# Designing a minibinder against a MADS-box protein

The only cysteine in this binding site sits at the end of a target helix, just before the chain turns into a β-strand. The target is a MADS-box domain-containing protein from Pentapetalae, possibly just one domain of it, and the binder has 94 residues.

Target sequence: MGRAKLEIKPIQKSTNRQITYSKRKKGLIKKAYELSTLCDIDLALLMFSPSDRLCIFSSETRYTSHFFF

Starting binder: MERILRLFERAEWDTVSEEDLTIEVAVDRERGLLLAKITVGDEYIRFYIRTPSDPSRTFKRVLLELVRALELDPEVVERVVERAAERMERLLRQ

The predicted pose of the binder on its target:
């Protein structure tokens, strides 16, 4: 059995990819924390998706809260 | 919580977009905040910062780094973020 490799035409623009913020959530929170420290700013980040309706990060409290409605 | 959501609902947005990336920016002078909404498909991210001492430069840096973390086309990201930053500069001069 040889390798079967589908010929996949490249997606020309990556902005057509759907954000999977659930998979990126930790990375975005980490980045927001790093920016708040590096720039010495108060930053609040809120993330929404159909499957995970609300995630809040606030640099002031360093808390992440999840709310489901 | 409801106070934070109302900040985004009451803001007067200036909007730029290309493809499925939309960035909206606003200034809340009463509360001293710079706000952004970033939408890709059916997911969206919002953030605000308290107005820093160098607001245009700091806002652009925060916006760019957060949008880059979404793994979109770097050229589209650069163009849309630059346009959003220019709109924020205009708002800050008003």
């Amino acid at each position: 059995m040889g390798r079967a490799k589908l010929e996949i035409k490249p997606i020309q623009k990556s902005t057509n990819r759907q954000i999977t913020y659930s998979k990126r959530k930790k990375g975005l929170i980490k980045k927001a924390y790093e920016l708040s420290t590096l720039c010495d700013i108060d930053l609040a980040l809120l993330m929404f998706s159909p499957s995970d309706r609300l995630c809040i990060f606030s640099s002031e409290t360093r808390y992440t809260s999840h709310f489901f409605f | 919580m409801e106070r934070i959501l109302r900040l985004f609902e009451r803001a007067e947005w200036d909007t730029v977009s290309e493809e499925d990336l939309t960035i909206e920016v606003a200034v809340d002078r009463e509360r001293g905040l710079l706000l952004a909404k970033i939408t890709v498909g059916d997911e969206y991210i919002r953030f605000y910062i308290r107005t820093p001492s160098d607001p245009s430069r700091t806002f652009k840096r925060v916006l760019l780094e957060l949008v880059r973390a979404l793994e979109l086309d770097p050229e589209v990201v650069e163009r849309v973020v630059e346009r959003a930053a220019e709109r924020m500069e205009r708002l800050l001069r008003q």

Every structure and effect described here is predicted by computer, not measured.

At the start, binder residues 44–50 pair with the target's strand, backbone to backbone. The binder's second helix lies along the target's helix, while its first helix meets target L46 and F48. Each step is compared with the reference, the best design so far. Residues belong to the binder unless labelled as the target's.

## R50H

With R50H, the predicted complex stays as stable as before. R50 forms a backbone hydrogen bond and a salt bridge with target D42. Histidine keeps the first and replaces the second with simple packing, suggesting that the charge pair is dispensable. The starting design remains the reference.

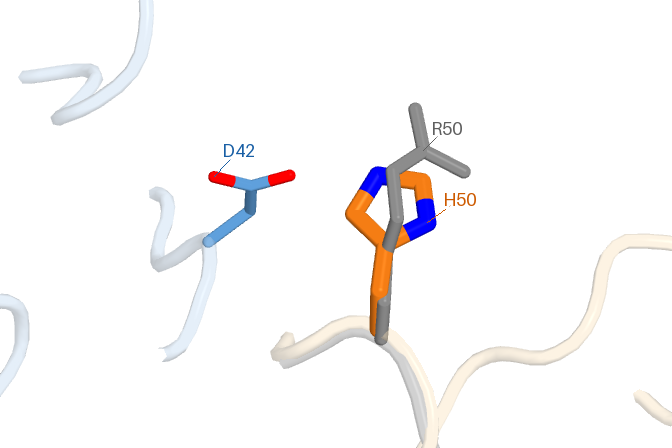
R50H beside target D42, with the old side chain gray, the new one orange and target residues blue. In every panel, a dashed line is a polar contact in that particular model; some don't hold up in repeat predictions, and the text doesn't count them.

## E65Q and L66Y

The predicted effect of E65Q and L66Y on binding is strongly negative. E65 pairs with target K31, and L66 rests against target K31, A32 and L35. Glutamine removes a charge and tyrosine may crowd the helices, but the variant has no reliable pose in which to check either idea. Both swaps are dropped.

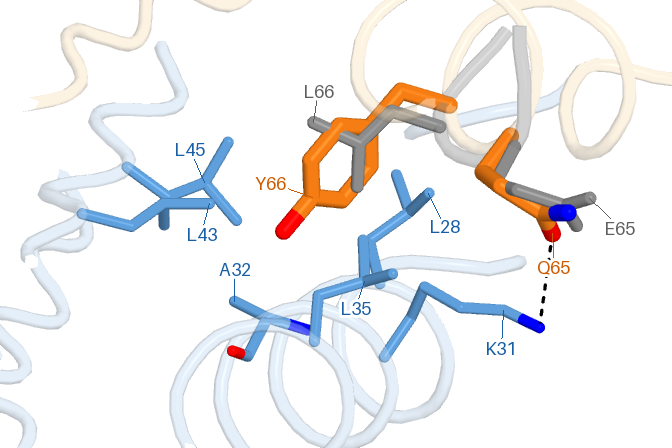
L66Y and E65Q with target L28, K31, A32 and L35.

## T39R and T58I

Versus the reference, the T39R and T58I variant is predicted to be the stronger binder. Position 39 has no steady target contact in either form. T58 touches target I41, and isoleucine reaches target C39 as well. A larger, nonpolar side chain plausibly suits this greasy patch, although the swaps are not separated. Both enter the reference.

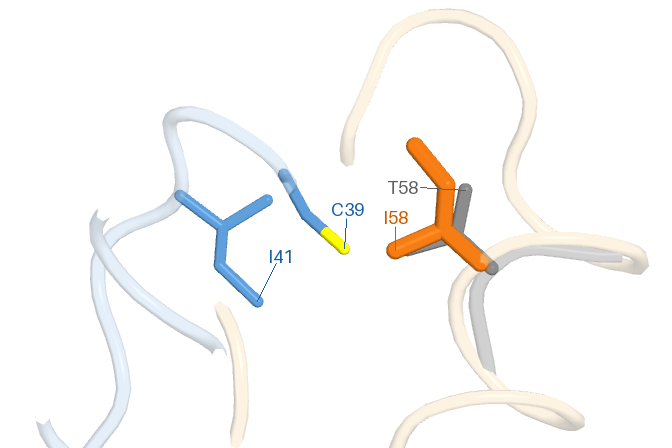
T58I with target C39 and I41.

## E65L and E71S

Together, E65L and E71S are unfavorable for predicted binding. L65 still touches target L35 but cannot form the salt bridge with target K31, and S71 gives up the one with target R24. The pose shifts, and I58 leaves target C39. Losing two acidic partners for a basic helix is a likely cause, and neither swap is kept.

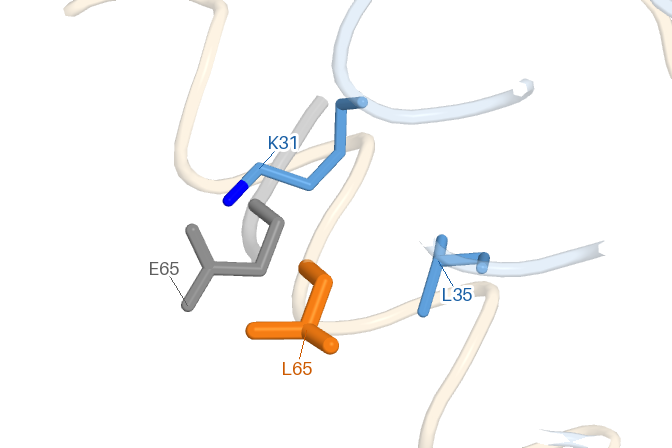
E65L with target K31 and L35.

## I58K and R61P

Now, when it comes to I58K and R61P, predicted binding stays where it was. Lysine still packs against target I41 and hydrogen-bonds to the backbone of target C39, perhaps replacing what isoleucine offered. Proline loses only R61's slight contact with target L38 and C39. The reference stands.

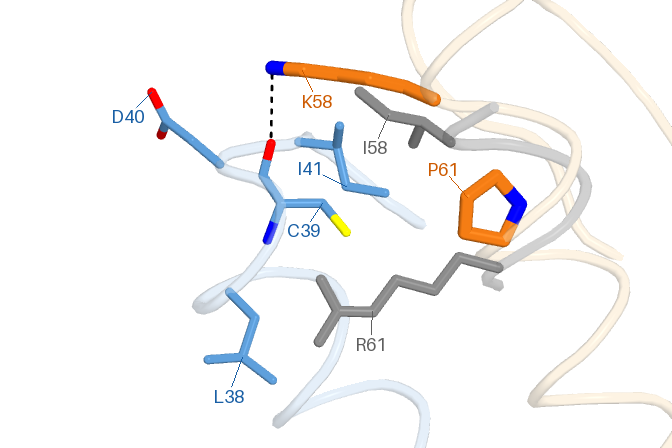
I58K and R61P with target L38, C39, D40 and I41.

## V62F and D73I

Owing to V62F and D73I, the modelled complex weakens. V62 only grazes target L35, I41 and L43, whereas phenylalanine packs against target A32, L35 and L43. However, the pose shifts, L66 loses target K31 and L35, and I58 loses target C39. The ring may be wedging the helices apart, since position 73 has no steady target contact. The pair is discarded.

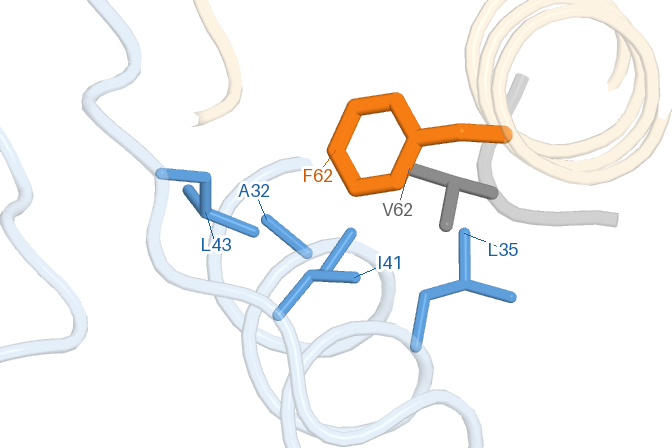
V62F with target A32, L35, I41 and L43.

## D20Y and E71R

The computed effect of D20Y and E71R on binding is neutral. Y20 gains contact with target R17, while R71 packs against target R24 in place of the salt bridge. Either that bridge matters little or the tyrosine compensates. Neither swap is carried forward.

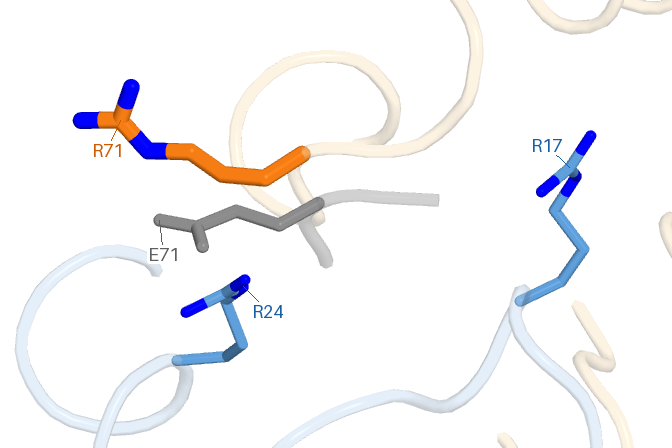
E71R with target R17 and R24.

## R46G and I58T

Against the reference, the R46G and I58T variant is expected to be the weaker binder. Glycine keeps the backbone hydrogen bond to target L46 but loses arginine's packing on target F48, and its flexibility generally destabilizes strands. T58 still touches target C39 and I41, though with less nonpolar surface. Either swap could contribute, and both are dropped.

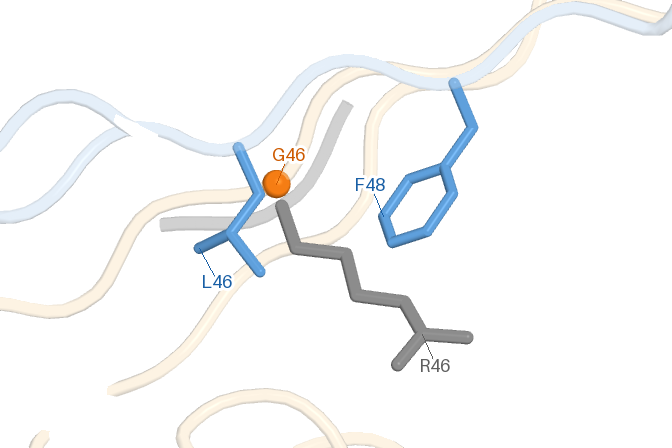
R46G with target L46 and F48.

## F47L and L70A

The combination of F47L and L70A is predicted to be unfavorable for binding. F47 packs against target L45, while leucine meets target L43 instead. Alanine loses L70's contact with target L28, and I49 and L66 also lose contacts. Shrinking two hydrophobic side chains probably leaves the interface underfilled, so the reference is unchanged.

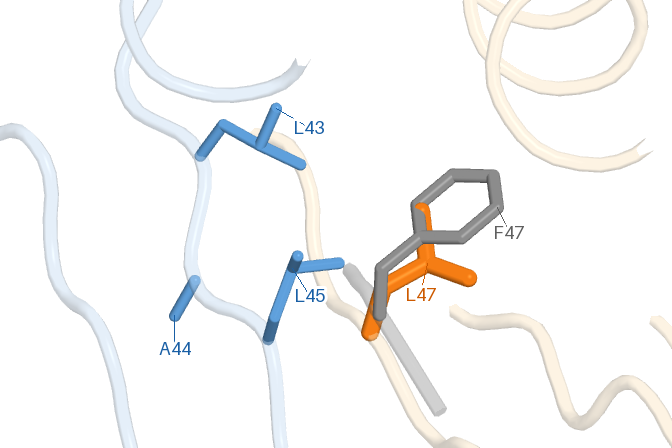
F47L with target L43, A44 and L45.

## F8Y and P52A

With F8Y and P52A, predicted binding gets worse. Y8 loses phenylalanine's contact with target L46, and A52 loses proline's light touch on target I41. L5 also leaves target L54. The added hydroxyl may fit poorly, or the loop may need proline's rigidity. Neither swap is kept.

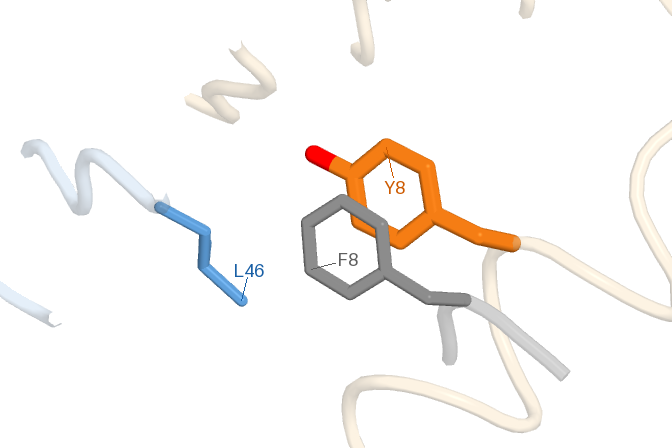
F8Y beside target L46.

## I49M and A69H

Owing to I49M and A69H, the predicted complex weakens. Methionine touches target I41 and L43, as isoleucine does. A69 only brushes target R24 and L28, while histidine packs against target G27, L28 and K31. Elsewhere some contacts form, but E43 loses target Y21 and I58 loses target C39. These changes offer no clear explanation, and the pair is dropped.

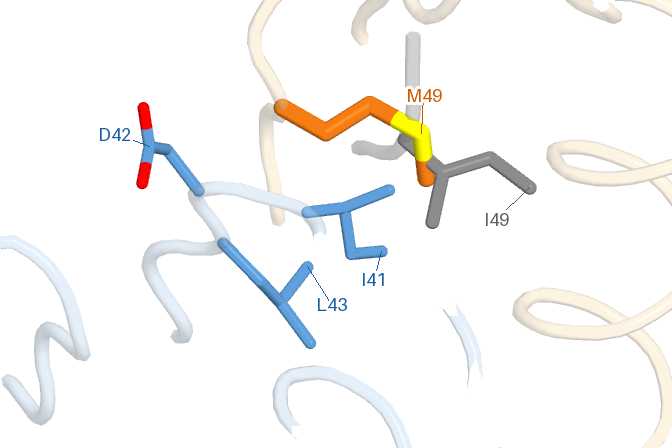
I49M with target I41, D42 and L43.

## Y48T and V62W

The expected effect of Y48T and V62W on binding is severely negative. Y48 lies in the paired strand against target A44, and V62 faces target L35, I41 and L43. No dependable pose emerges for the variant. Tryptophan may overfill the space, echoing phenylalanine, though the smaller threonine could also hurt. Both are discarded.

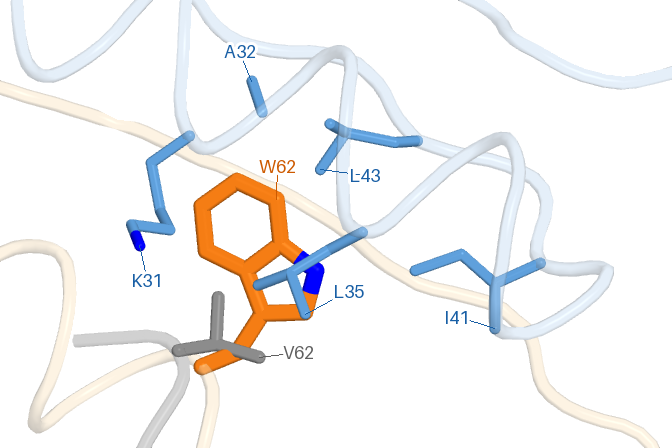
V62W with target K31, A32, L35, I41 and L43.

## F8K and L72E

Versus the reference, the F8K and L72E variant is predicted to bind equally well. K8 loses the contact with target L46, and position 72 has no steady contact before or after. The pose shifts, bringing E43 and the A69 backbone to target R24. Losing F8's contact is thus not always costly, which cautions against blaming it for the F8Y and P52A result. The reference stays.

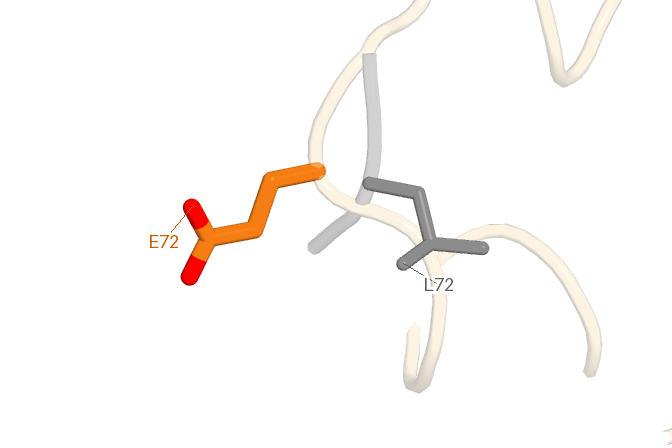
L72E, with the old binder laid onto the new pose and no target residue near enough to draw.

## I23V and Y48L

Together, I23V and Y48L are favorable for predicted binding. Position 23 has no steady target contact in either form. L48 keeps tyrosine's backbone hydrogen bond and packing with target A44, and adds target F67. Leucine may nestle better against the target's aromatic tail, though an indirect contribution from V23 is possible. Both swaps join the reference.

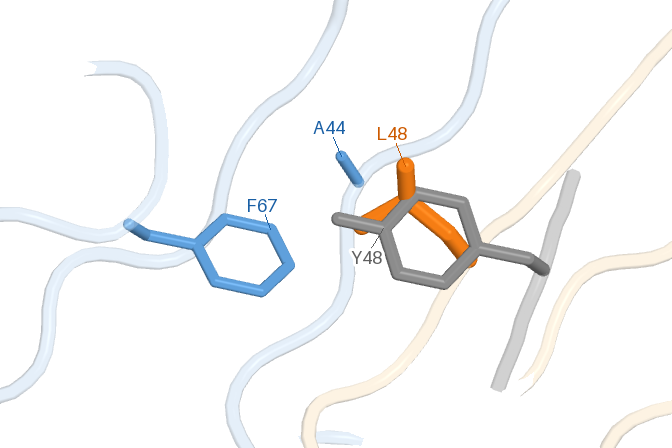
Y48L with target A44 and F67.

## E43D

As for E43D, predicted binding gets worse. In the current reference, E43 forms a salt bridge with target R24. Aspartate loses it and only skims target Y21, F48, S49 and P50. The charge is unchanged and the side chain is one carbon shorter, so reach is the likely issue. E43 stays.

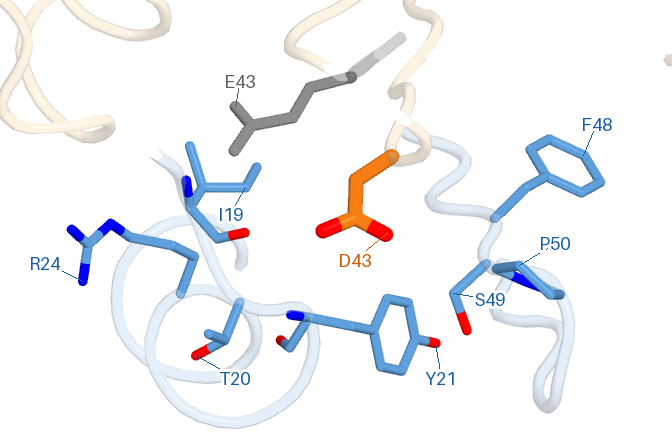
E43D with target Y21, R24, F48, S49 and P50.

## L70Y

Owing to L70Y, the modelled complex strengthens. Both leucine and tyrosine pack against target R24 and L28, but a broad ring may cover the arginine and leucine better. The backbone hydrogen bond to target R24 passes from position 70 to A69. I45 gains target L45 and V62 gains target L35, although Y44 loses its backbone bond to target F48. This single swap enters the reference.

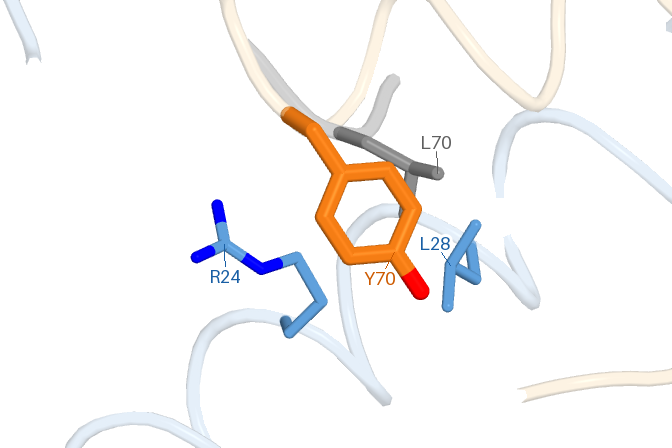
L70Y with target R24 and L28.

## Y44F and R50K

The predicted effect of Y44F and R50K on binding is neutral. F44 still packs against target F48 but lacks the hydroxyl that bonds to target D52. K50 keeps the backbone bond to target D42, while losing the salt bridge and the contact with target F67. As with R50H, arginine's side chain appears optional. Neither swap is adopted.

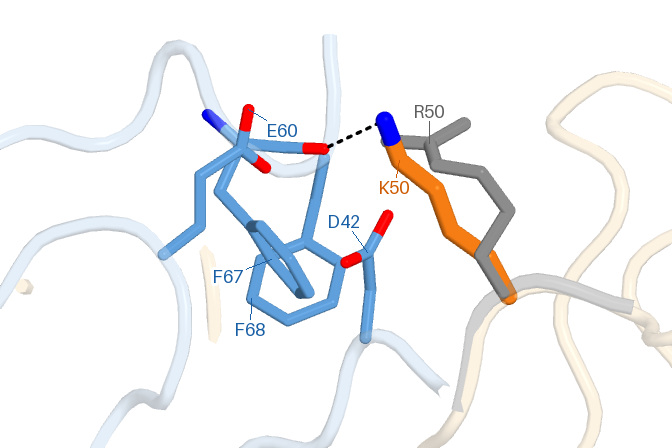
R50K with target D42, E60, F67 and F68.

## P74Q

Compared with the reference, the P74Q variant is expected to be an equally good binder. Neither residue has a steady target contact, which fits the outcome, although Y70 loses its contact with target L28. P74 is retained.

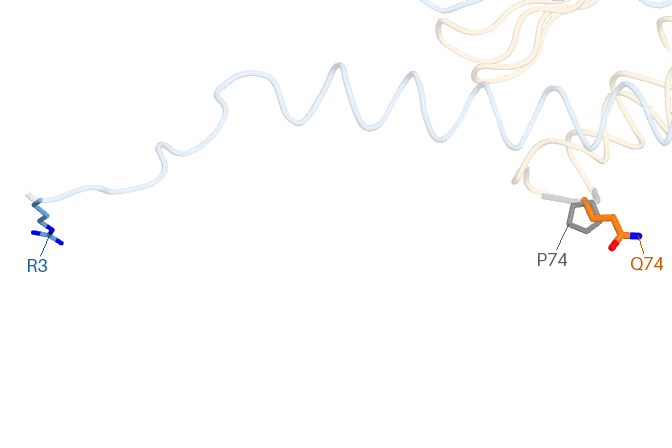
P74Q with target R3.

## R61N and V62Y

The pairing of R61N and V62Y is highly unfavorable for predicted binding. N61 loses arginine's faint contacts with target L38 and C39. V62 packs against target L35, while tyrosine also reaches target C39, I41 and L43 and hydrogen-bonds to the target L35 backbone. Farther away, L5 loses target F48. Since the earlier variant with R61P is neutral, suspicion falls on the ring, which may be too bulky despite its added contacts. Both swaps are dropped.

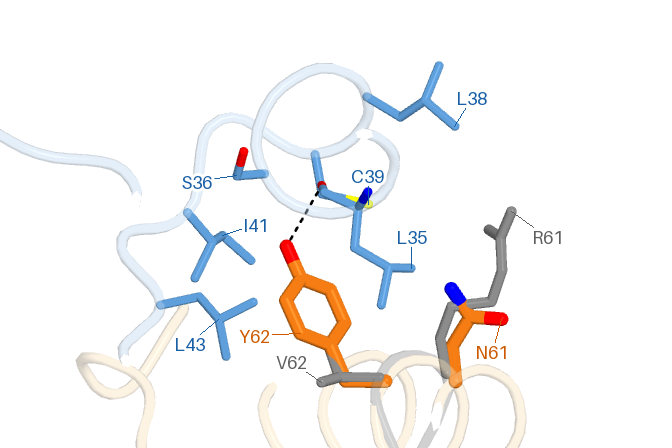
V62Y and R61N with target L35, L38, C39, I41 and L43.

## The final design

The best design carries I23V, T39R, Y48L, T58I and L70Y. It is predicted to bind far better than the start, with a confidently modelled interface.

Final binder: MERILRLFERAEWDTVSEEDLTVEVAVDRERGLLLAKIRVGDEYIRFLIRTPSDPSRIFKRVLLELVRAYELDPEVVERVVERAAERMERLLRQ

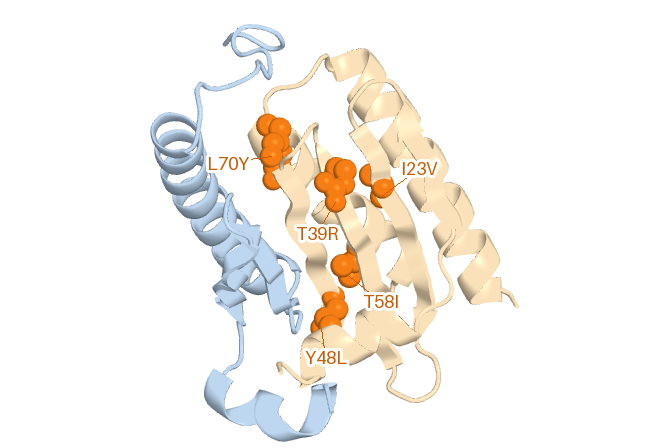
The final complex, with the target pale blue, the binder pale orange and side chains that differ from the start as orange spheres.

## What this target wants

The predictions favor a binder strand whose positions 46, 48 and 50 pair with the backbone of target L46, A44 and D42. Hydrophobic I45, F47 and I49 cover target L43, L45 and M47, and leucine at 48 sits against target A44 and the aromatic tail. Position 46 seems best left with a side chain that reaches target F48, while 50 tolerates histidine or lysine.

Along the target's helix, the predictions favor isoleucine at 58, with lysine also tolerated, compact valine at 62, leucine at 66 and tyrosine at 70. Glutamate at 43 reaches target R24 where aspartate falls short. Glutamate at 65 also looks worth keeping for target K31, although it is never changed alone.

The clearest thing to avoid is an aromatic ring at 62: every variant carrying one has weaker predicted binding, though each includes a second swap. The predictions also discourage glycine at 46 and shrinking 47 and 70 together. On this surface, a side chain that fits its space appears to matter more than one that touches more neighbors.